Student: The target is a bacterial polyketide cyclase/dehydrase/lipid transport protein: MKYSLKIIIDLPLKDTIDKMDTLENLKKWQDGLISARVISGNFGEQGAKTELKYDFGKRKITMIETILETEMPHHLIAEYRAPGVLNIQKNTFESTEDGKTVWRSENMFKFEGLGMKTLGLLMPGIFKKQSLKYMRDFKSFAESEIA

The starting design is an 87-residue minibinder: SNMTKKEIKKELRILIKKIEKIQKSGGDKDDLSKLVKKMGKVLKQAKGEQELIDAIKELAESEEVSEDQLLDIIAKLLIKIAKIVLN

The predicted pose of the binder on its target:
């Protein structure tokens, strides 16, 4: 399952990346995130692994982020692995002529097991919707802090 | 379109019959796929999105399913959920 998303963040590219690359900021903008712990390497660097724990009330999710490739400020490919789900997320960032940031996200999902495969077949829109919410939550955080 | 509770139940009964007929006769997998997707949409209206997600996860306990059998097993899963709605 694949889809692409684009948003515009009303901040210069450098400021946007500085806020995104700060480990301490993750809990400030990611809904439900209760723990972010680097388990290998250094946060945001190629090969780094970060354990992300989310609590959504009825559901608790542990996810391992692996930075597969990075050439910041323009390019980041991350892997997100949780039970029954693999997500490869390719992120690109560009300055606009008026000094804003265009964030493009290309998402690919692989599902394992009956439950996740069923959801992927019947309700693919929930994944795209959640990815867009994730990007919009960062936008709101980044623009509201020292905009 | 928003379906009434009576319309939802009528459509679920029709979809169950059509799906079971295809599964018994060994019919076209593309037709089965369309019916399965249709049932998913009707069940989403009946239960709501989050309740349907929860029901799917609760009833889907199998770890490994061959791709050849996947659609048939999904259809059986959705029929189980539909029968709960019909009762």
């Amino acid at each position: 399952m694949k889809y692409s998303l684009k948003i515009i963040i009303d901040l210069p590219l450098k400021d946007t990346i500085d806020k995104m690359d700060t480990l301490e900021n993750l809990k400030k903008w990611q809904d439900g995130l209760i723990s972010a712990r680097v388990i290998s390497g250094n946060f945001g660097e190629q090969g780094a692994k970060t354990e992300l724990k989310y609590d959504f009330g009825k559901r608790k999710i542990t996810m391992i982020e692996t930075i597969l490739e990075t050439e910041m400020p323009h390019h980041l490919i991350a892997e997100y692995r949780a039970p029954g789900v693999l997500n490869i997320q390719k992120n690109t960032f560009e300055s606009t002529e008026d000094g804003k940031t265009v964030w493009r996200s290309e998402n690919m999902f692989k599902f394992e097991g009956l439950g996740m495969k069923t959801l992927g077949l019947l309700m693919p829109g929930i994944f795209k919707k959640q990815s867009l919410k994730y990007m919009r939550d960062f936008k709101s955080f980044a623009e509201s802090e020292i905009a | 379109s928003n379906m009434t509770k009576k319309e939802i139940k009528k459509e679920l009964r029709i979809l169950i019959k059509k799906i079971e007929k295809i599964q018994k006769s060994g019919g076209d997998k593309d037709d089965l796929s369309k019916l399965v997707k249709k049932m998913g949409k009707v069940l989403k209206q009946a239960k709501g999105e989050q309740e349907l997600i929860d029901a799917i996860k609760e009833l889907a306990e199998s770890e490994e399913v061959s791709e050849d059998q996947l659609l048939d097993i999904i259809a059986k899963l959705l029929i189980k959920i539909a029968k709960i709605v019909l009762n």

How does it sit?

Tutor: Binder helices 3 and 4 cover a largely hydrophobic, mostly helical stretch of the target from Leu114 to Ile126, with the target's positive Arg59 and Lys117 at the site too. All structures and outcomes here are computed estimates, not measurements. Each candidate mutates the reference, the best design so far.

Student: Does V65I make it a weaker binder?

Tutor: Yes, far weaker in the prediction. The binder's loop residue Val65 grazes target Leu114 and Lys117. Isoleucine adds just one carbon, yet no reliable pose emerges, which these contacts don't explain.

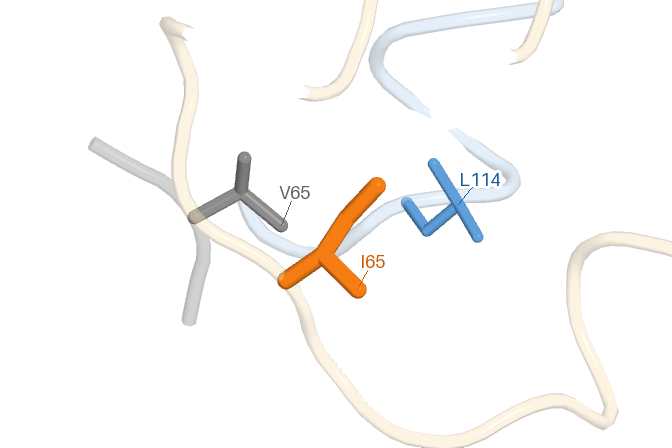
V65I beside target Leu114, with the old side chain gray, the new one orange and the target residue blue. Here and below, any dashes link polar atoms that lie close in one sampled model; only those that persist from model to model count as bonds in the text.

Student: True or false: A46G weakens binding.

Tutor: True, as modelled. Ala46 in binder helix 2 has no steady target contact, yet the placement becomes uncertain. Flexible glycine may destabilize the helix.

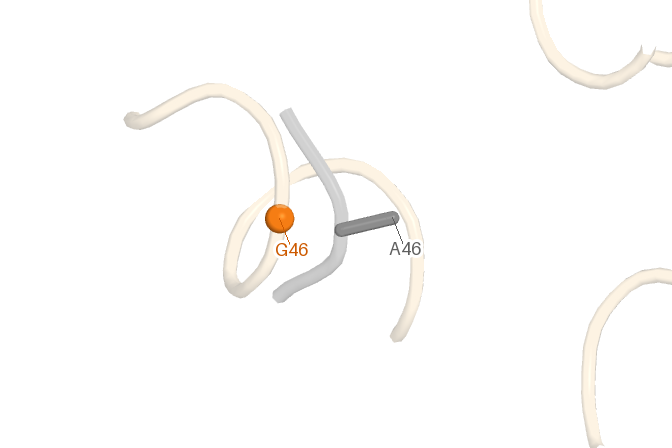
A46G, with no target residue close enough to draw.

Student: Is A60M likely to make the binder stickier?

Tutor: No, it is predicted to be far less sticky. Ala60 in binder helix 3 rests against target Leu114. Methionine yields no dependable pose, perhaps because it needs more room.

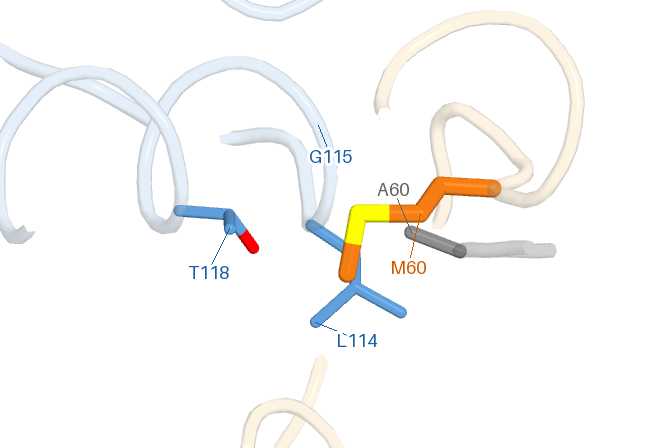
A60M with target Leu114, Gly115 and Thr118.

Student: How would you tag I74L: better, worse or tie?

Tutor: Worse, by a large computed margin. Ile74 in binder helix 4 meets target Thr118. Leucine is similarly greasy but leaves the pose uncertain, suggesting that where the side chain branches matters.

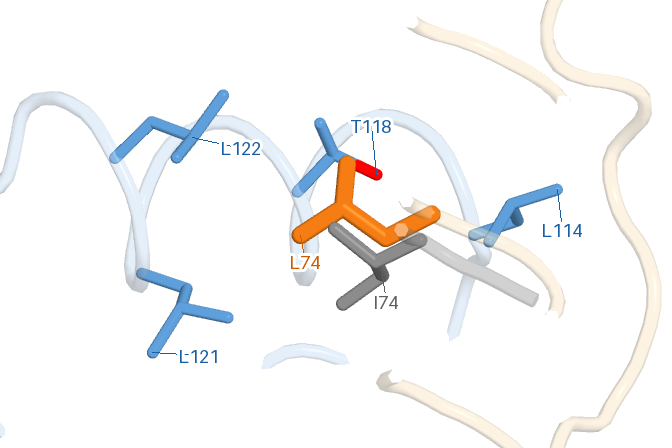
I74L with target Leu114, Thr118, Leu121 and Leu122.

Student: Would L78D strengthen the grip?

Tutor: No, the predicted grip weakens greatly. Leu78 in binder helix 4 lies against target Leu122. Aspartate gives no convincing complex, plausibly because a short, charged side chain suits that oily neighbor poorly.

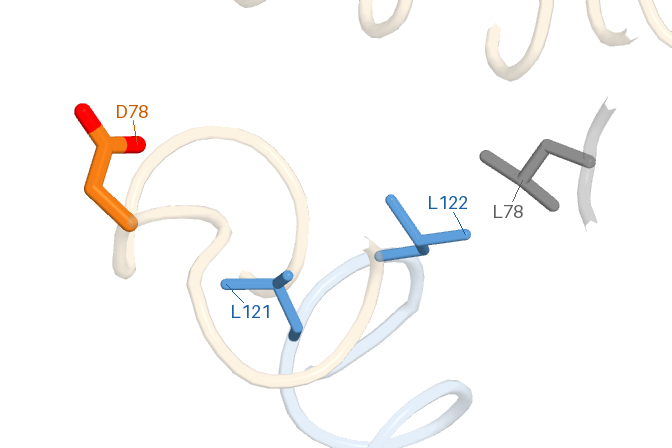
L78D overlaid on the reference pose, with target Leu121 and Leu122.

Student: Does E67D weaken binding?

Tutor: No, predicted binding is about unchanged. Either acid at this binder loop position brushes target Lys117, and the retained charge may explain the tie. Binder Val65 gains contact with target Leu114, but the starting design remains the reference.

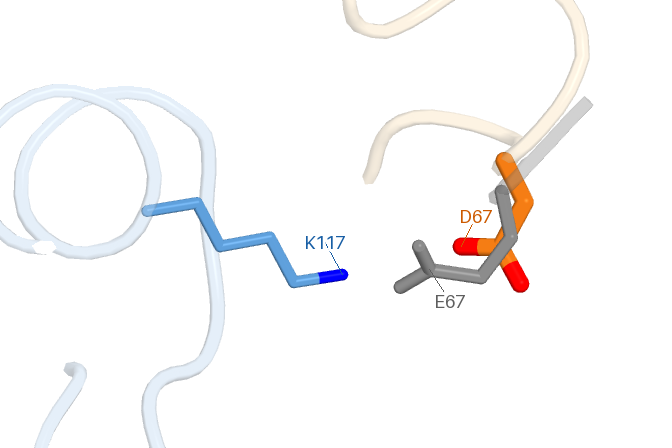
E67D beside target Lys117.

Student: True or false: E67R weakens binding.

Tutor: True, it is predicted to be far weaker. The light contact with target Lys117 gives way to an unresolved pose. Since aspartate is tolerated, repulsion between arginine and that lysine is a reasonable inference.

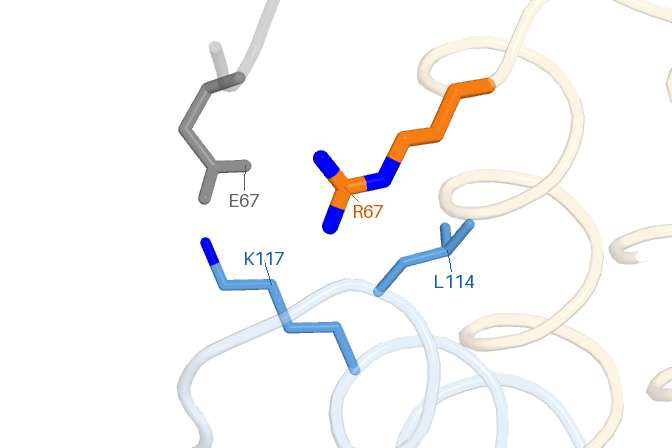
E67R overlaid on the reference pose, with target Leu114 and Lys117.

Student: Is L52H likely to make it stickier?

Tutor: No, far less sticky, by prediction. Leu52 in binder helix 3 leans on target Met123. With histidine the binder finds no clear position; a polar ring may fit this hydrophobic spot badly.

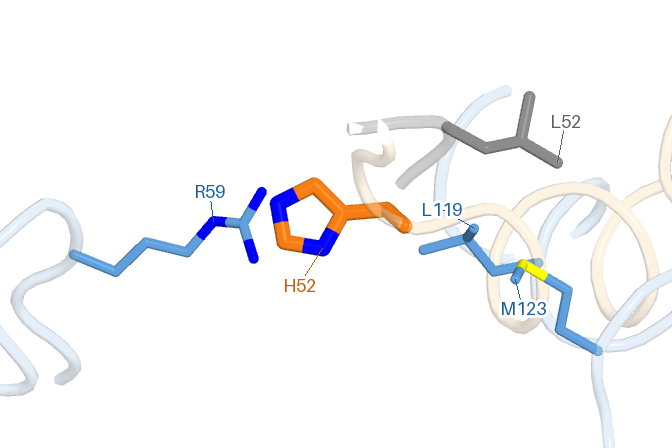
L52H overlaid on the reference pose, with target Arg59, Leu119 and Met123.

Student: Better, worse or tie for K37N?

Tutor: Far worse, as computed. Lys37 in binder helix 2 only skims target Leu121 and Leu122, which hardly explains losing a reliable pose. Asparagine's shorter reach or poorer fit in helices might contribute.

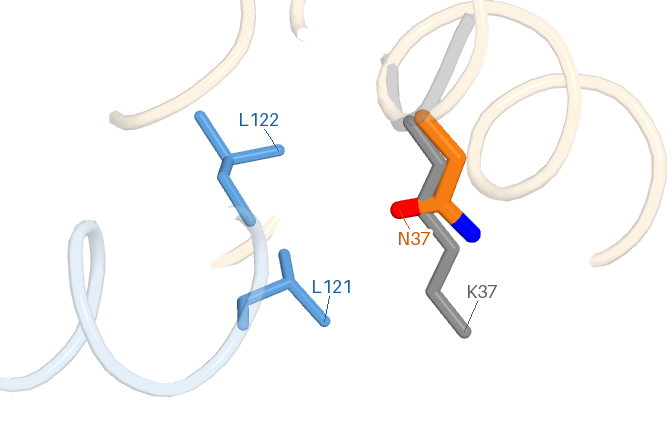
K37N overlaid on the reference pose, with target Leu121 and Leu122.

Student: Would L70N strengthen the grip?

Tutor: No, modelled binding stays roughly where it is. Leu70 in binder helix 4 contacts target Lys117, and so does asparagine, so this spot apparently accepts a polar residue. The reference stays.

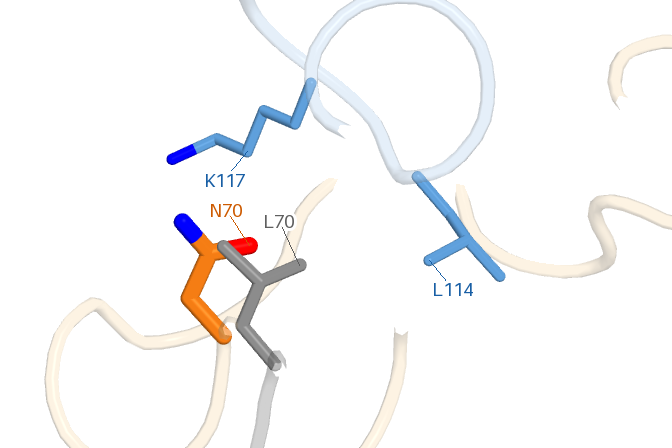
L70N with target Leu114 and Lys117.

Student: Does V65W make it a weaker binder?

Tutor: No, a stronger one in the prediction, and it becomes the reference. Where valine only grazes, tryptophan lies against target Gly113, Leu114 and Lys117. Its broad ring probably covers surface that neither valine nor isoleucine can.

Elsewhere, binder Glu63 gains contact with target Leu114, binder Leu77 leaves target Thr118, and binder Lys57 no longer sits close to the like charge of target Arg59.

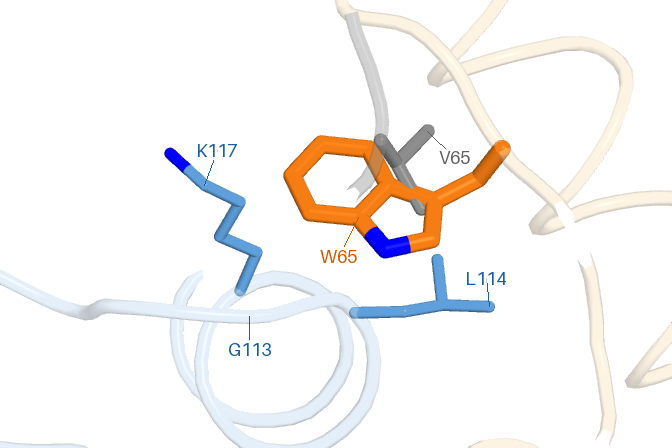
V65W with target Gly113, Leu114 and Lys117.

Student: True or false: adding L77E weakens binding.

Tutor: True, predicted binding is weaker. Leu77 in binder helix 4 now rests on target Leu114, which glutamate scarcely reaches. Binder Ala60, Glu63 and Trp65 also lose that leucine, suggesting the charge disturbs the whole cluster. New contacts from binder Ile53, Ile56 and Leu59, to target Ile126, Gly115 and Leu114 respectively, don't compensate.

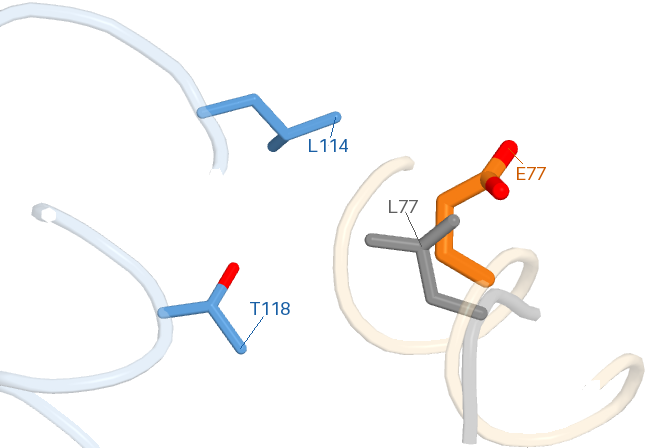
L77E with target Leu114 and Thr118.

Student: Is W65Q likely to make it stickier?

Tutor: No, it is expected to be less sticky. Glutamine keeps none of tryptophan's contacts with target Gly113, Leu114 and Lys117, supporting the ring's importance. Binder Lys57 again nears target Arg59, although binder Ile53 picks up target Ile126. The tryptophan stays.

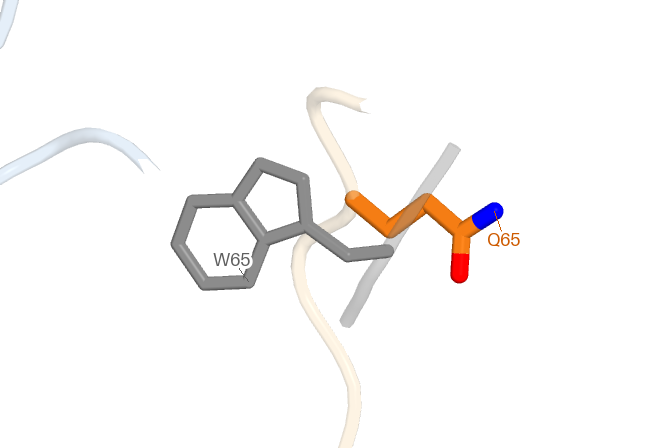
W65Q with the reference overlaid on the new pose and no target residue close enough to draw.

Student: Which tag fits Q50D: better, worse or tie?

Tutor: Worse, and by a lot in the prediction. Gln50 in binder helix 3 lightly touches target Arg59. Aspartate might seem a good partner for arginine, yet no trustworthy pose results. The contacts don't say why, though aspartate generally suits helix interiors poorly.

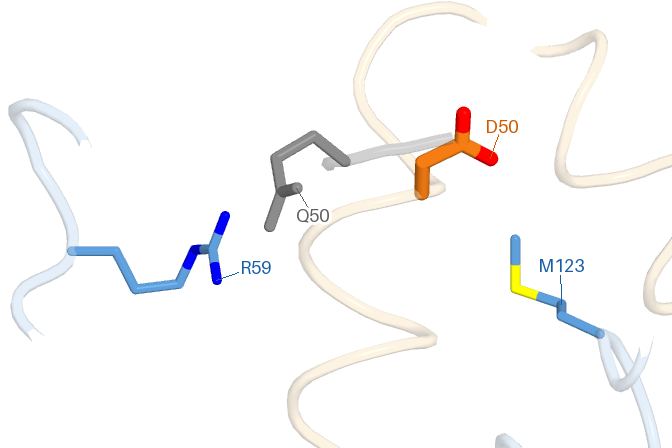
Q50D overlaid on the reference pose, with target Arg59 and Met123.

Student: Would K57M strengthen the grip?

Tutor: Yes, it strengthens predicted binding and joins V65W in the reference. Lys57 in binder helix 3 contacts target Leu119; methionine keeps that and adds target Arg59, Gly115 and Met116. A flexible, uncharged chain can presumably settle beside the arginine without repulsion.

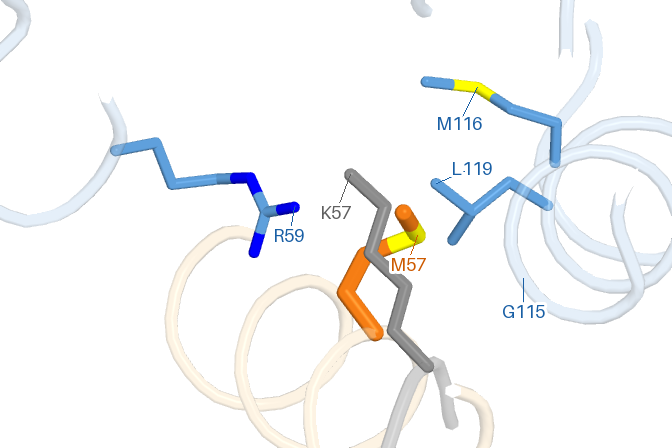
K57M with target Arg59, Gly115, Met116 and Leu119.

Student: Does E49L weaken binding?

Tutor: Yes, predicted binding is far weaker. In this reference, Glu49 of binder helix 3 lies against target Met123 and Ile126 and forms a salt bridge with target Lys129. Leucine cannot pair with that charge, which may be why the pose becomes unreliable.

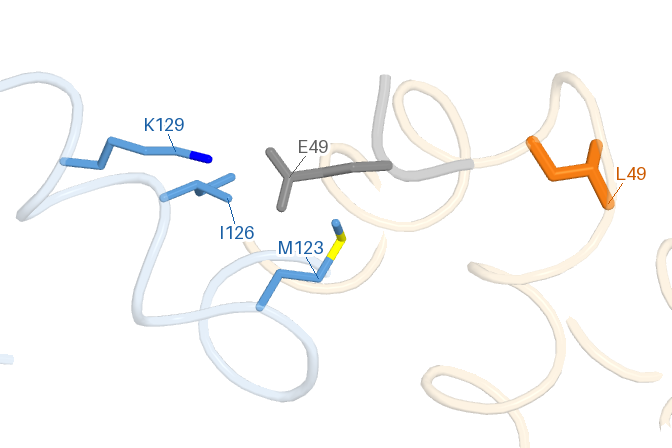
E49L overlaid on the reference pose, with target Met123, Ile126 and Lys129.

Student: True or false: L77T weakens binding.

Tutor: False; computed binding barely shifts, and the reference stays. Threonine gives up leucine's contact with target Leu114, so that contact seems dispensable. Glutamate's penalty here more likely comes from its charge than from removing leucine.

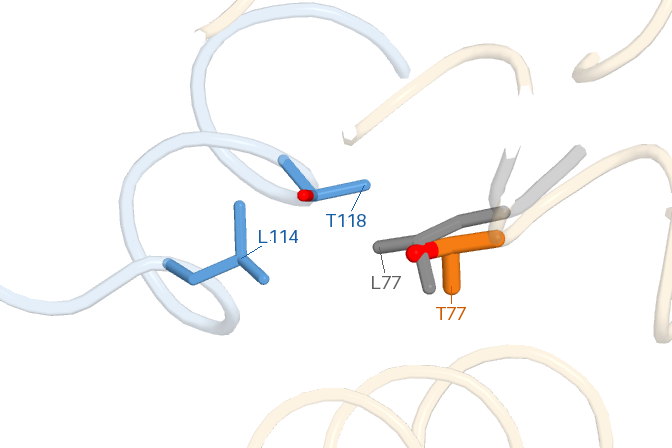
L77T with target Leu114 and Thr118.

Student: Which design comes out best overall?

Tutor: V65W+K57M, predicted to bind far better than the start, with a confidently modelled interface: SNMTKKEIKKELRILIKKIEKIQKSGGDKDDLSKLVKKMGKVLKQAKGEQELIDAIMELAESEEWSEDQLLDIIAKLLIKIAKIVLN

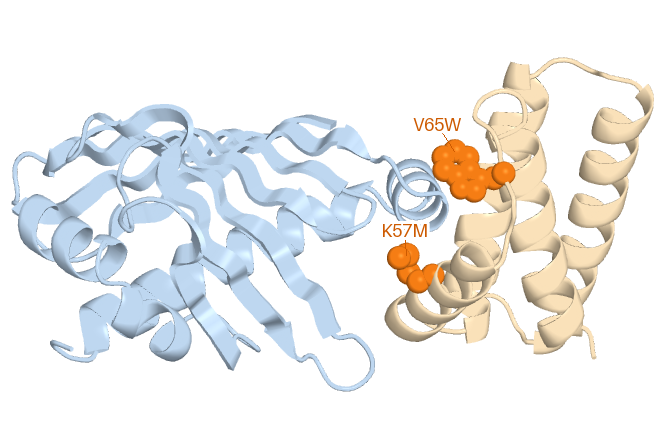
The final complex, with the target pale blue, the binder pale orange and the V65W+K57M side chains as orange spheres.

Student: So what does this target want from a binder?

Tutor: The predictions favor hydrophobic coverage of target Leu114, Thr118, Leu119, Leu122 and Met123, supplied by binder Ile53, Ile56, Ala60, Ile73, Ile74 and Leu78. They favor extending it with a broad aromatic at binder position 65 and a flexible, uncharged chain at 57. Acids suit binder positions 49 and 67, which in the final design form salt bridges with target Lys129 and Lys117 respectively. Binder positions 70 and 77 tolerate asparagine and threonine respectively.

On the binder, the predictions argue against bulk at 60, altered branching at 74, acids at 77 or 78, histidine at 52 and positive charge at 67. They also favor keeping the binder's Lys37, Ala46 and Gln50, since little contact with the target doesn't make a position safe to change.